Q: What is the target, and where does the binder sit?

A: It is a PIN domain-containing protein from Pseudomonadota. The site spans helices and adjoining loops, mixing hydrophobic side chains with charged and polar ones.

Q: Here is the target: MSNNVILDASALLVLLKNEPGADMIEPLLGRIIMSSISVSEVAASLLNSDMTLQECQEAILPFISTIVPFNEEQAFLAAELEKQIKDYDLSLADKACLALAQQMKLPLYTANKNWEKLQLEMIKIKLLLQ

And here is the starting binder, a nanobody: QVQLVESGGGLVQAGGSLRLSCAASGSTDSLYWAGWYRQAPGKERELVAAIRTSRGFKYYADSVKGRFTISRDNAKNTVYLQMNSLKPEDTAVYYCAAYDVGIPTMYWGQGTQVTVSS

Backbone model:
Amino acid sequence: MSNNVILDASALLVLLKNEPGADMIEPLLGRIIMSSISVSEVAASLLNSDMTLQECQEAILPFISTIVPFNEEQAFLAAELEKQIKDYDLSLADKACLALAQQMKLPLYTANKNWEKLQLEMIKIKLLLQ
Amino acid sequence: QVQLVESGGGLVQAGGSLRLSCAASGSTDSLYWAGWYRQAPGKERELVAAIRTSRGFKYYADSVKGRFTISRDNAKNTVYLQMNSLKPEDTAVYYCAAYDVGIPTMYWGQGTQVTVSS
């Protein structure tokens, strides 16, 4: 049985920025799956500094076991989720991450406390505390 | 700014051991992760092992677990990689790297060659 997990961009940034909650992510290394769209958000956050693209890739990629391209099935799952989440001001990247978690039936870790309120039967959401 | 200087590479027979050292100098206060990457000819650079500079948590790639040990001497600002039971597929240039969370940025050493003969 797979013990892989999905992180959204906020969760990986907690690790990369050494913010509260990073020690919850450290044991997950080697088991992390991310949507390609979430990876883009992490990279964009790091590129706002003096890092080159190559340096961003070298900081990010070793901590992610698998990057999953956003595909047709996920596009329709994300659209279907909109009915349940439209009042929560979620971005396309957030919806892509949720669609991936539903598609793969894996728990999703996030630092966004507002996601605690999401009552999505098909998706187990785990909030990074603190 | 941070400078990283590697040492300890060389030629060794399969089954042998080497110890790599990486000394950090300069403004090291916000270094968060330090570790070792390697790059074999024709392959992408891969993370081998990493250590949290403040808490000592350690990460190892699956290919080296049980054979390699990363450690840090905080007083010397030096990170070590003990490589035991070496295999020909461990042959690569090994790079010391450190992630500075304060800027942020990555710092890299010049690389040291490790060659494992069969």

How should I read the results?

A: All structures and binding outcomes here are computer predictions, not measurements. Numbering runs sequentially along each chain, without an antibody scheme.

Q: Is the R52F variant, changed in CDR2, a weaker or stronger partner for the target?

A: Much stronger, the predictions say. Arginine hydrogen-bonds to target N18 and forms a salt bridge with E26. Phenylalanine gives up those bonds but lies against target E26, L29 and F63, while binder Y32 gains a hydrogen bond to E26. Covering that hydrophobic patch probably outweighs the lost charge pair. This design becomes the baseline.

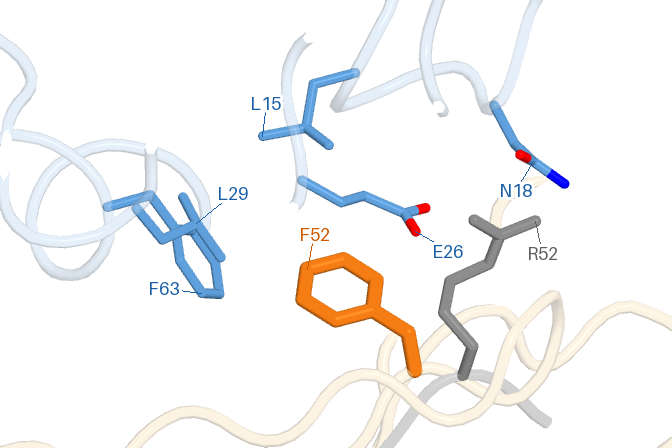
R52F, with the old side chain gray, the new one orange, and target L15, N18, E26, L29 and F63 blue. Throughout, dashed lines are the polar contacts of just the one model drawn; only those that persist from model to model count as bonds in the text.

Q: What happens to binding if we go with F52L plus M106K in CDR3?

A: Predicted binding gets far weaker. In the baseline, F52 covers the hydrophobic patch and M106 touches target E55. The variant cannot be placed reliably, and neither substitution can be blamed alone.

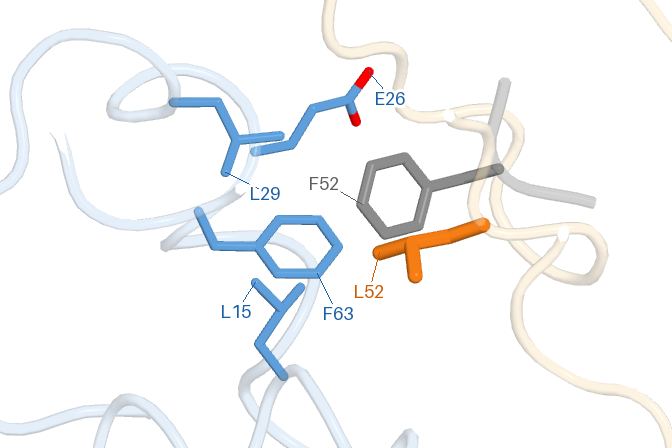
F52L beside target L15, E26, L29 and F63.

Q: Is Y32K, in CDR1, a gain-of-affinity substitution?

A: No, computed affinity falls sharply. Tyrosine rests against target N18 and hydrogen-bonds to E26 and the L15 backbone. Flexible lysine presumably cannot reproduce that arrangement, though there is no dependable structure to inspect.

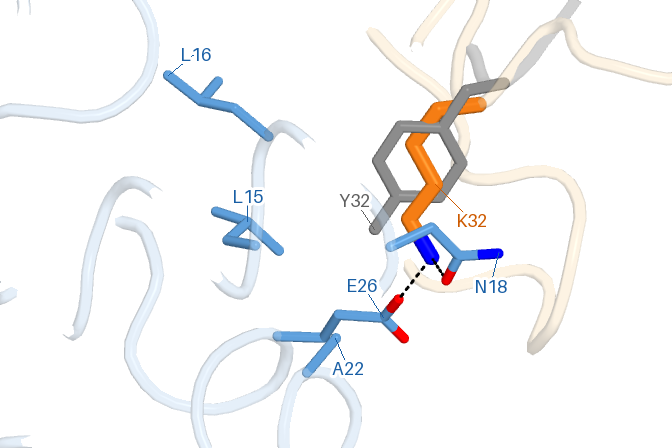
Y32K beside target L15, N18 and E26.

Q: How does T105R, in CDR3, affect recognition of the target?

A: Modelled recognition is essentially the same. Threonine only grazes target E55, whereas arginine forms a salt bridge with it. The cost of shedding water may cancel that attraction. The baseline keeps T105.

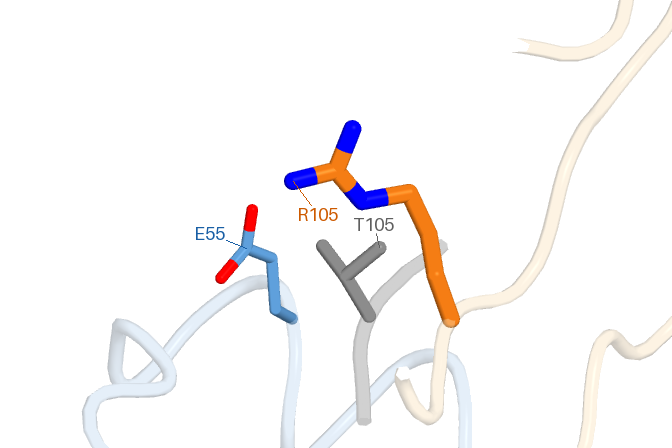
T105R beside target E55.

Q: Does Y32Q push affinity up or down?

A: Far down, by prediction. Glutamine keeps the hydrogen bond to the target's L15 backbone and adds one to N18, but loses the bond to E26. Binder R55 also loses its salt bridge with E26, which suggests that engaging this glutamate matters.

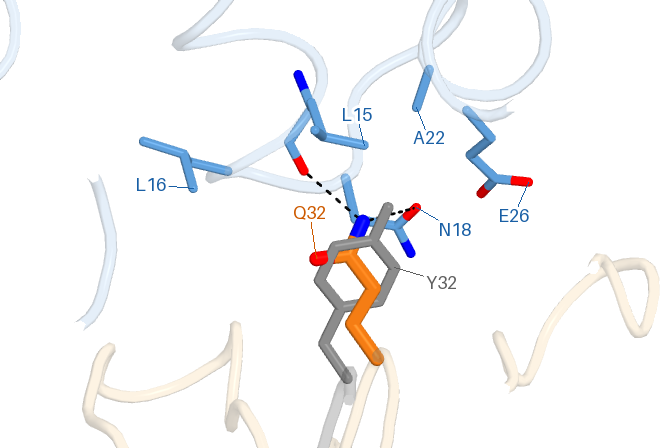
Y32Q beside target L15, N18 and E26.

Q: Does Y99I, in CDR3, give better affinity than the baseline has?

A: No, much poorer affinity is expected. Tyrosine sits against target L16 and hydrogen-bonds to its backbone. Isoleucine is shorter and has no hydroxyl, a plausible cause, although the variant's placement is too uncertain to confirm it.

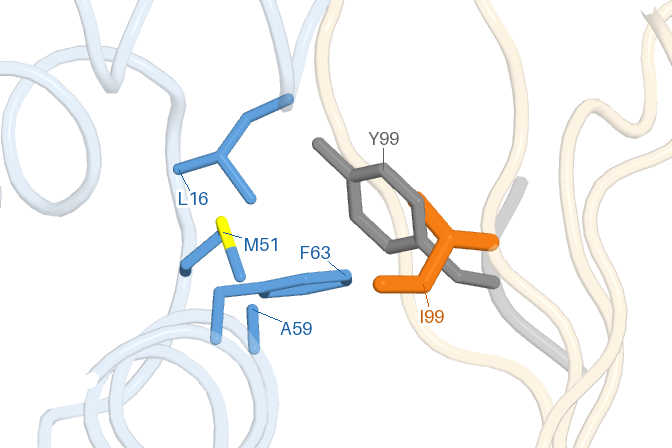
Y99I beside target L16, M51, A59 and F63.

Q: Is the Y32P variant a weaker or stronger partner?

A: Weaker, in the model. Proline touches target N18 but makes none of tyrosine's hydrogen bonds. Elsewhere, binder Y99 loses its bond to target L16, and binder P104 trades contact with target M51 for a backbone hydrogen bond to S49. The disturbance seems to reach CDR3.

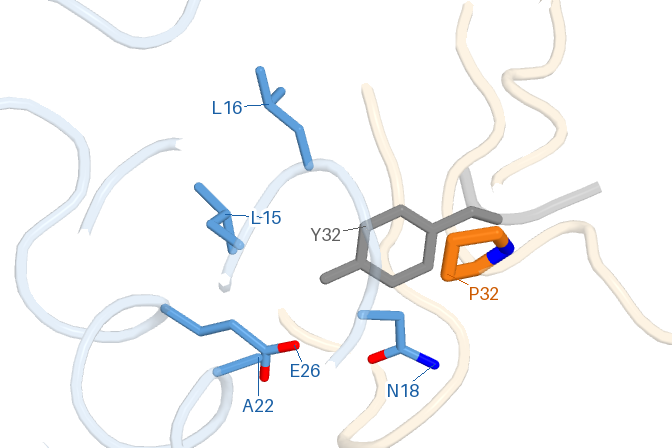
Y32P beside target L15, L16, N18 and E26.

Q: What happens to binding with P104R, in CDR3?

A: It is predicted to weaken. Proline nestles against target S49 and M51. Arginine keeps the M51 contact but brings its positive charge near target K17, where repulsion is likely.

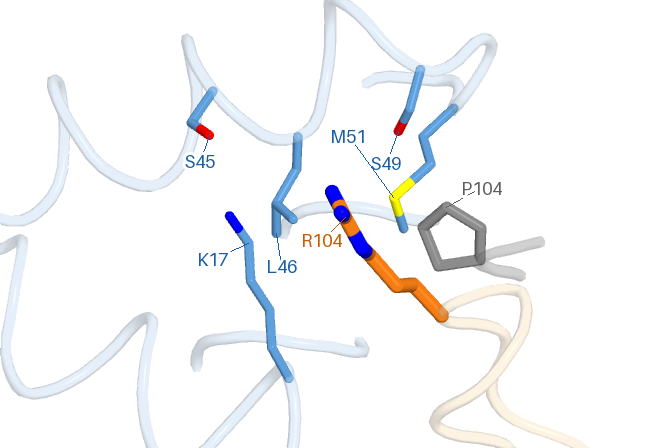
P104R beside target K17, S49 and M51.

Q: Does pairing F57W in CDR2 with P104T bring a gain in affinity?

A: No, it reduces computed affinity. Tryptophan touches target E26 and P27 just as phenylalanine does, while threonine only skims L46, S49 and M51. Looser packing at binder position 104 may be responsible, but the substitutions are not tested separately.

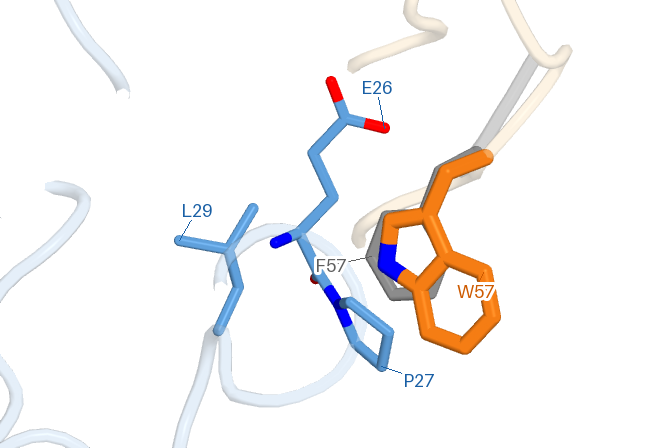
F57W beside target E26, P27 and L29.

Q: What is the effect of Y32E on recognition?

A: Predicted recognition suffers badly, and no trustworthy bound arrangement emerges. Glutamate cannot donate tyrosine's hydrogen bonds to target L15 and E26, and its negative charge might also repel E26.

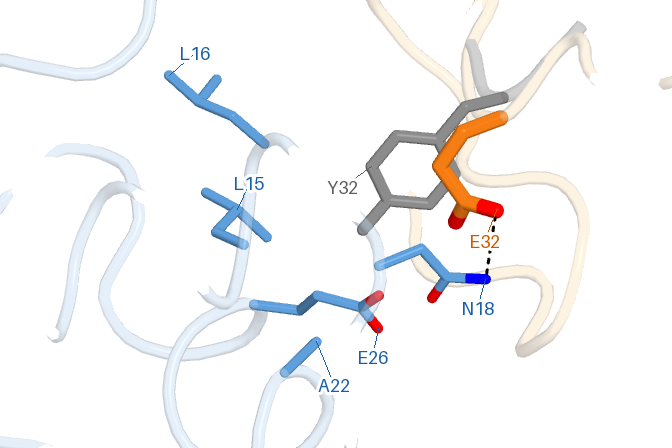
Y32E beside target L15, N18 and E26.

Q: Which way does Y32F move affinity?

A: Steeply down, as modelled. The ring contacts target L15 and N18, but the hydrogen bonds to E26 and the L15 backbone disappear. Since only the hydroxyl is removed, this points to its bonds as a major contribution.

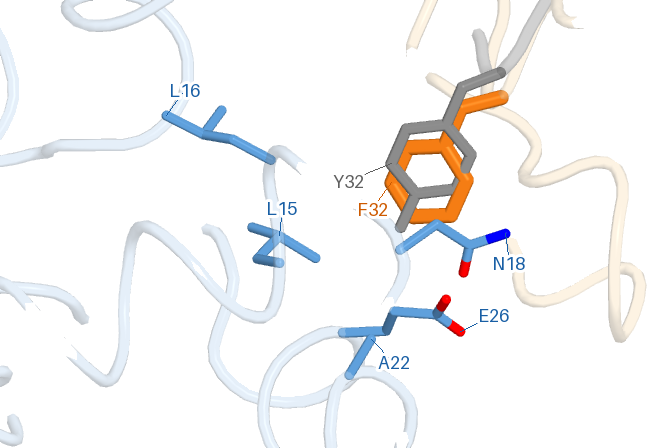
Y32F beside target L15, L16, N18 and E26.

Q: Does W33L, in CDR1, give better affinity than the baseline?

A: Yes, better predicted affinity. Both side chains touch target F63, but neighbouring contacts shift. Binder Y32 gains a hydrogen bond to target N18, and binder Y99 and M106 reach target F63 and P62 respectively, while binder W108 loses its packing against target E58. The smaller leucine may let the surfaces settle together. It joins R52F in the baseline.

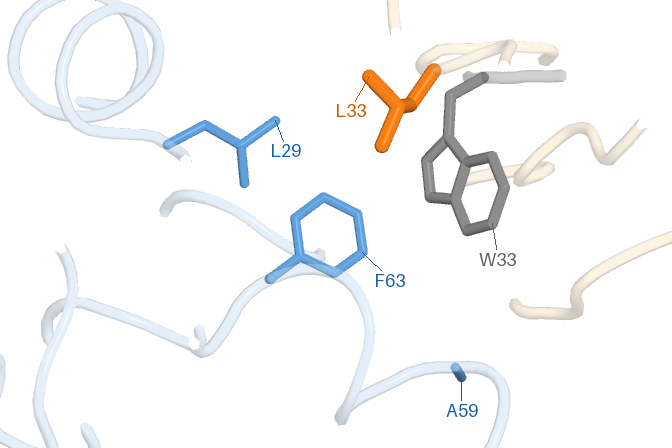
W33L beside target L29, A59 and F63.

Q: Is a design with F57N and P104L a weaker or stronger partner?

A: Stronger, according to the computation. Asparagine retains contact with target E26 and P27, as leucine does with M51. Binder V101 now touches target N18, and binder M106 leaves target E58. These small shifts do not clearly explain the gain, and neither substitution earns sole credit. Both enter the baseline.

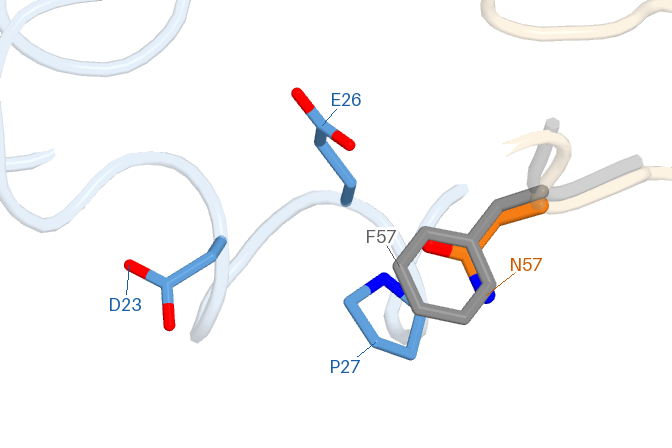
F57N beside target D23, E26 and P27.

Q: What happens to binding if we go with F52P?

A: Modelled binding gets much weaker. Phenylalanine spans target L15, E26, L29 and F63, whereas proline merely brushes E26. Binder S54 and N57 lose their hold on E26 too. New hydrogen bonds from binder Y37 to the target's P62 backbone and from binder R55 to target N18 apparently cannot compensate for the uncovered patch.

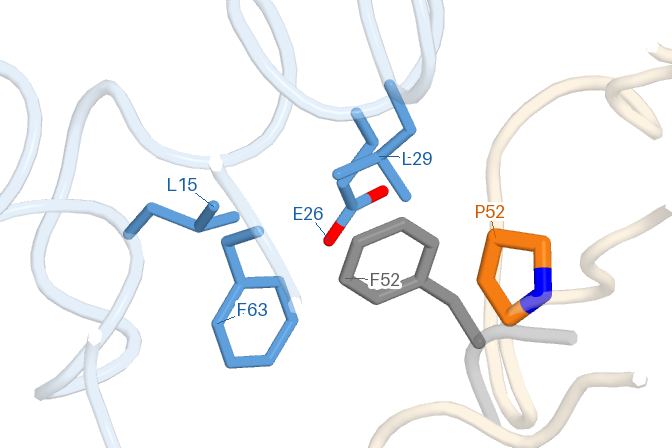
F52P beside target L15, E26, L29 and F63.

Q: Is R55T, in CDR2, a gain-of-affinity substitution?

A: No, expected affinity drops. Arginine lies along target D23 and E26, forming a salt bridge with the latter. Threonine and binder N57 hydrogen-bond to E26 instead, while binder S54 loses that bond and binder F52 slips off target F63. Neutral bonds seem an incomplete replacement for arginine's charge and reach.

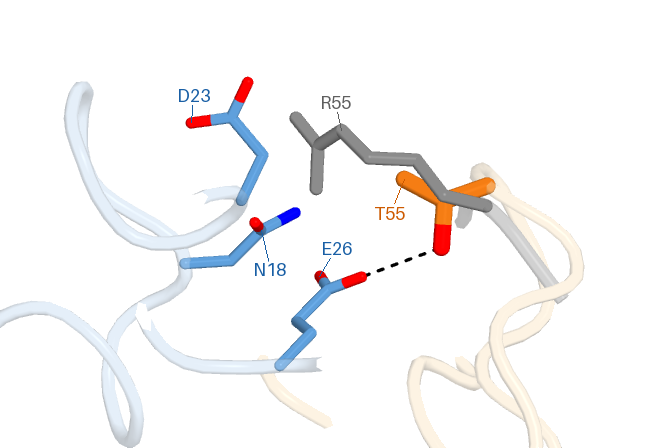
R55T beside target N18, D23 and E26.

Q: Does Y32F, made on the current baseline, give better affinity?

A: No, poorer affinity is predicted. Either ring contacts target L15, N18 and E26, but only tyrosine hydrogen-bonds to N18 and E26. The penalty is milder than before, yet it again implicates the hydroxyl.

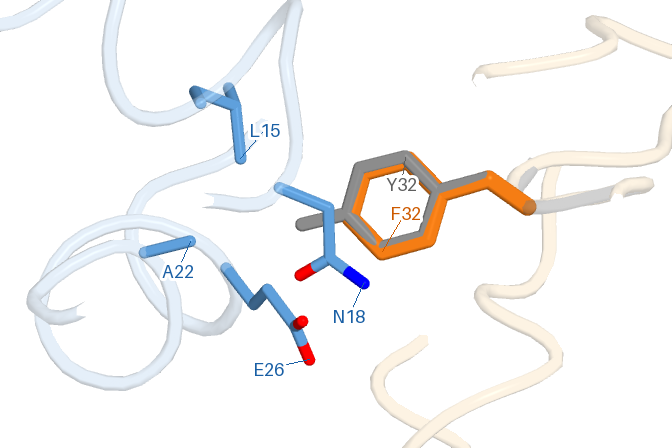
Y32F beside target L15, N18, A22 and E26.

Q: Which design comes out best overall?

A: The one carrying W33L, R52F, F57N and P104L. It is predicted to bind far better than the start, with a confidently modelled interface.

Its sequence is: QVQLVESGGGLVQAGGSLRLSCAASGSTDSLYLAGWYRQAPGKERELVAAIFTSRGNKYYADSVKGRFTISRDNAKNTVYLQMNSLKPEDTAVYYCAAYDVGILTMYWGQGTQVTVSS

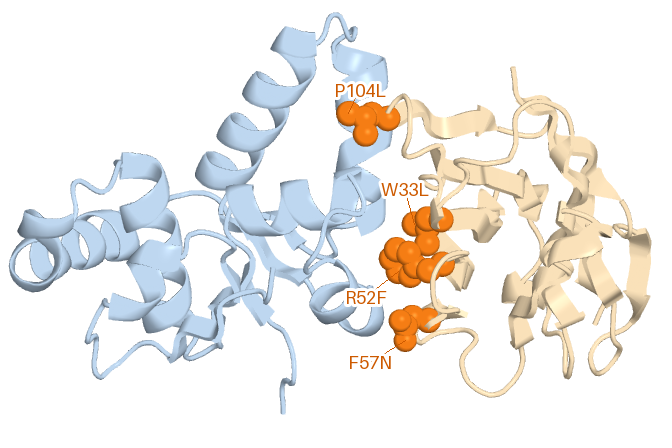
The final complex, with the target pale blue, the binder pale orange and the side chains that differ from the start as orange spheres.

Q: So what does this target want from a binder?

A: The predictions favor hydrophobic cover over target L15, L29 and F63, alongside polar partners for target E26. On the binder, that means phenylalanine at 52, leucine rather than tryptophan at 33, tyrosine with its hydroxyl at 32, and arginine at 55 for the salt bridge. They also favor tyrosine at 99, bonding to the target's L16 backbone, and, as a pair, asparagine at 57 with leucine at 104.

They argue against replacing either tyrosine, even with phenylalanine at 32, against giving up the ring at 52, and against a positive charge at 104 near target K17. An extra salt bridge to target E55 brings no predicted benefit.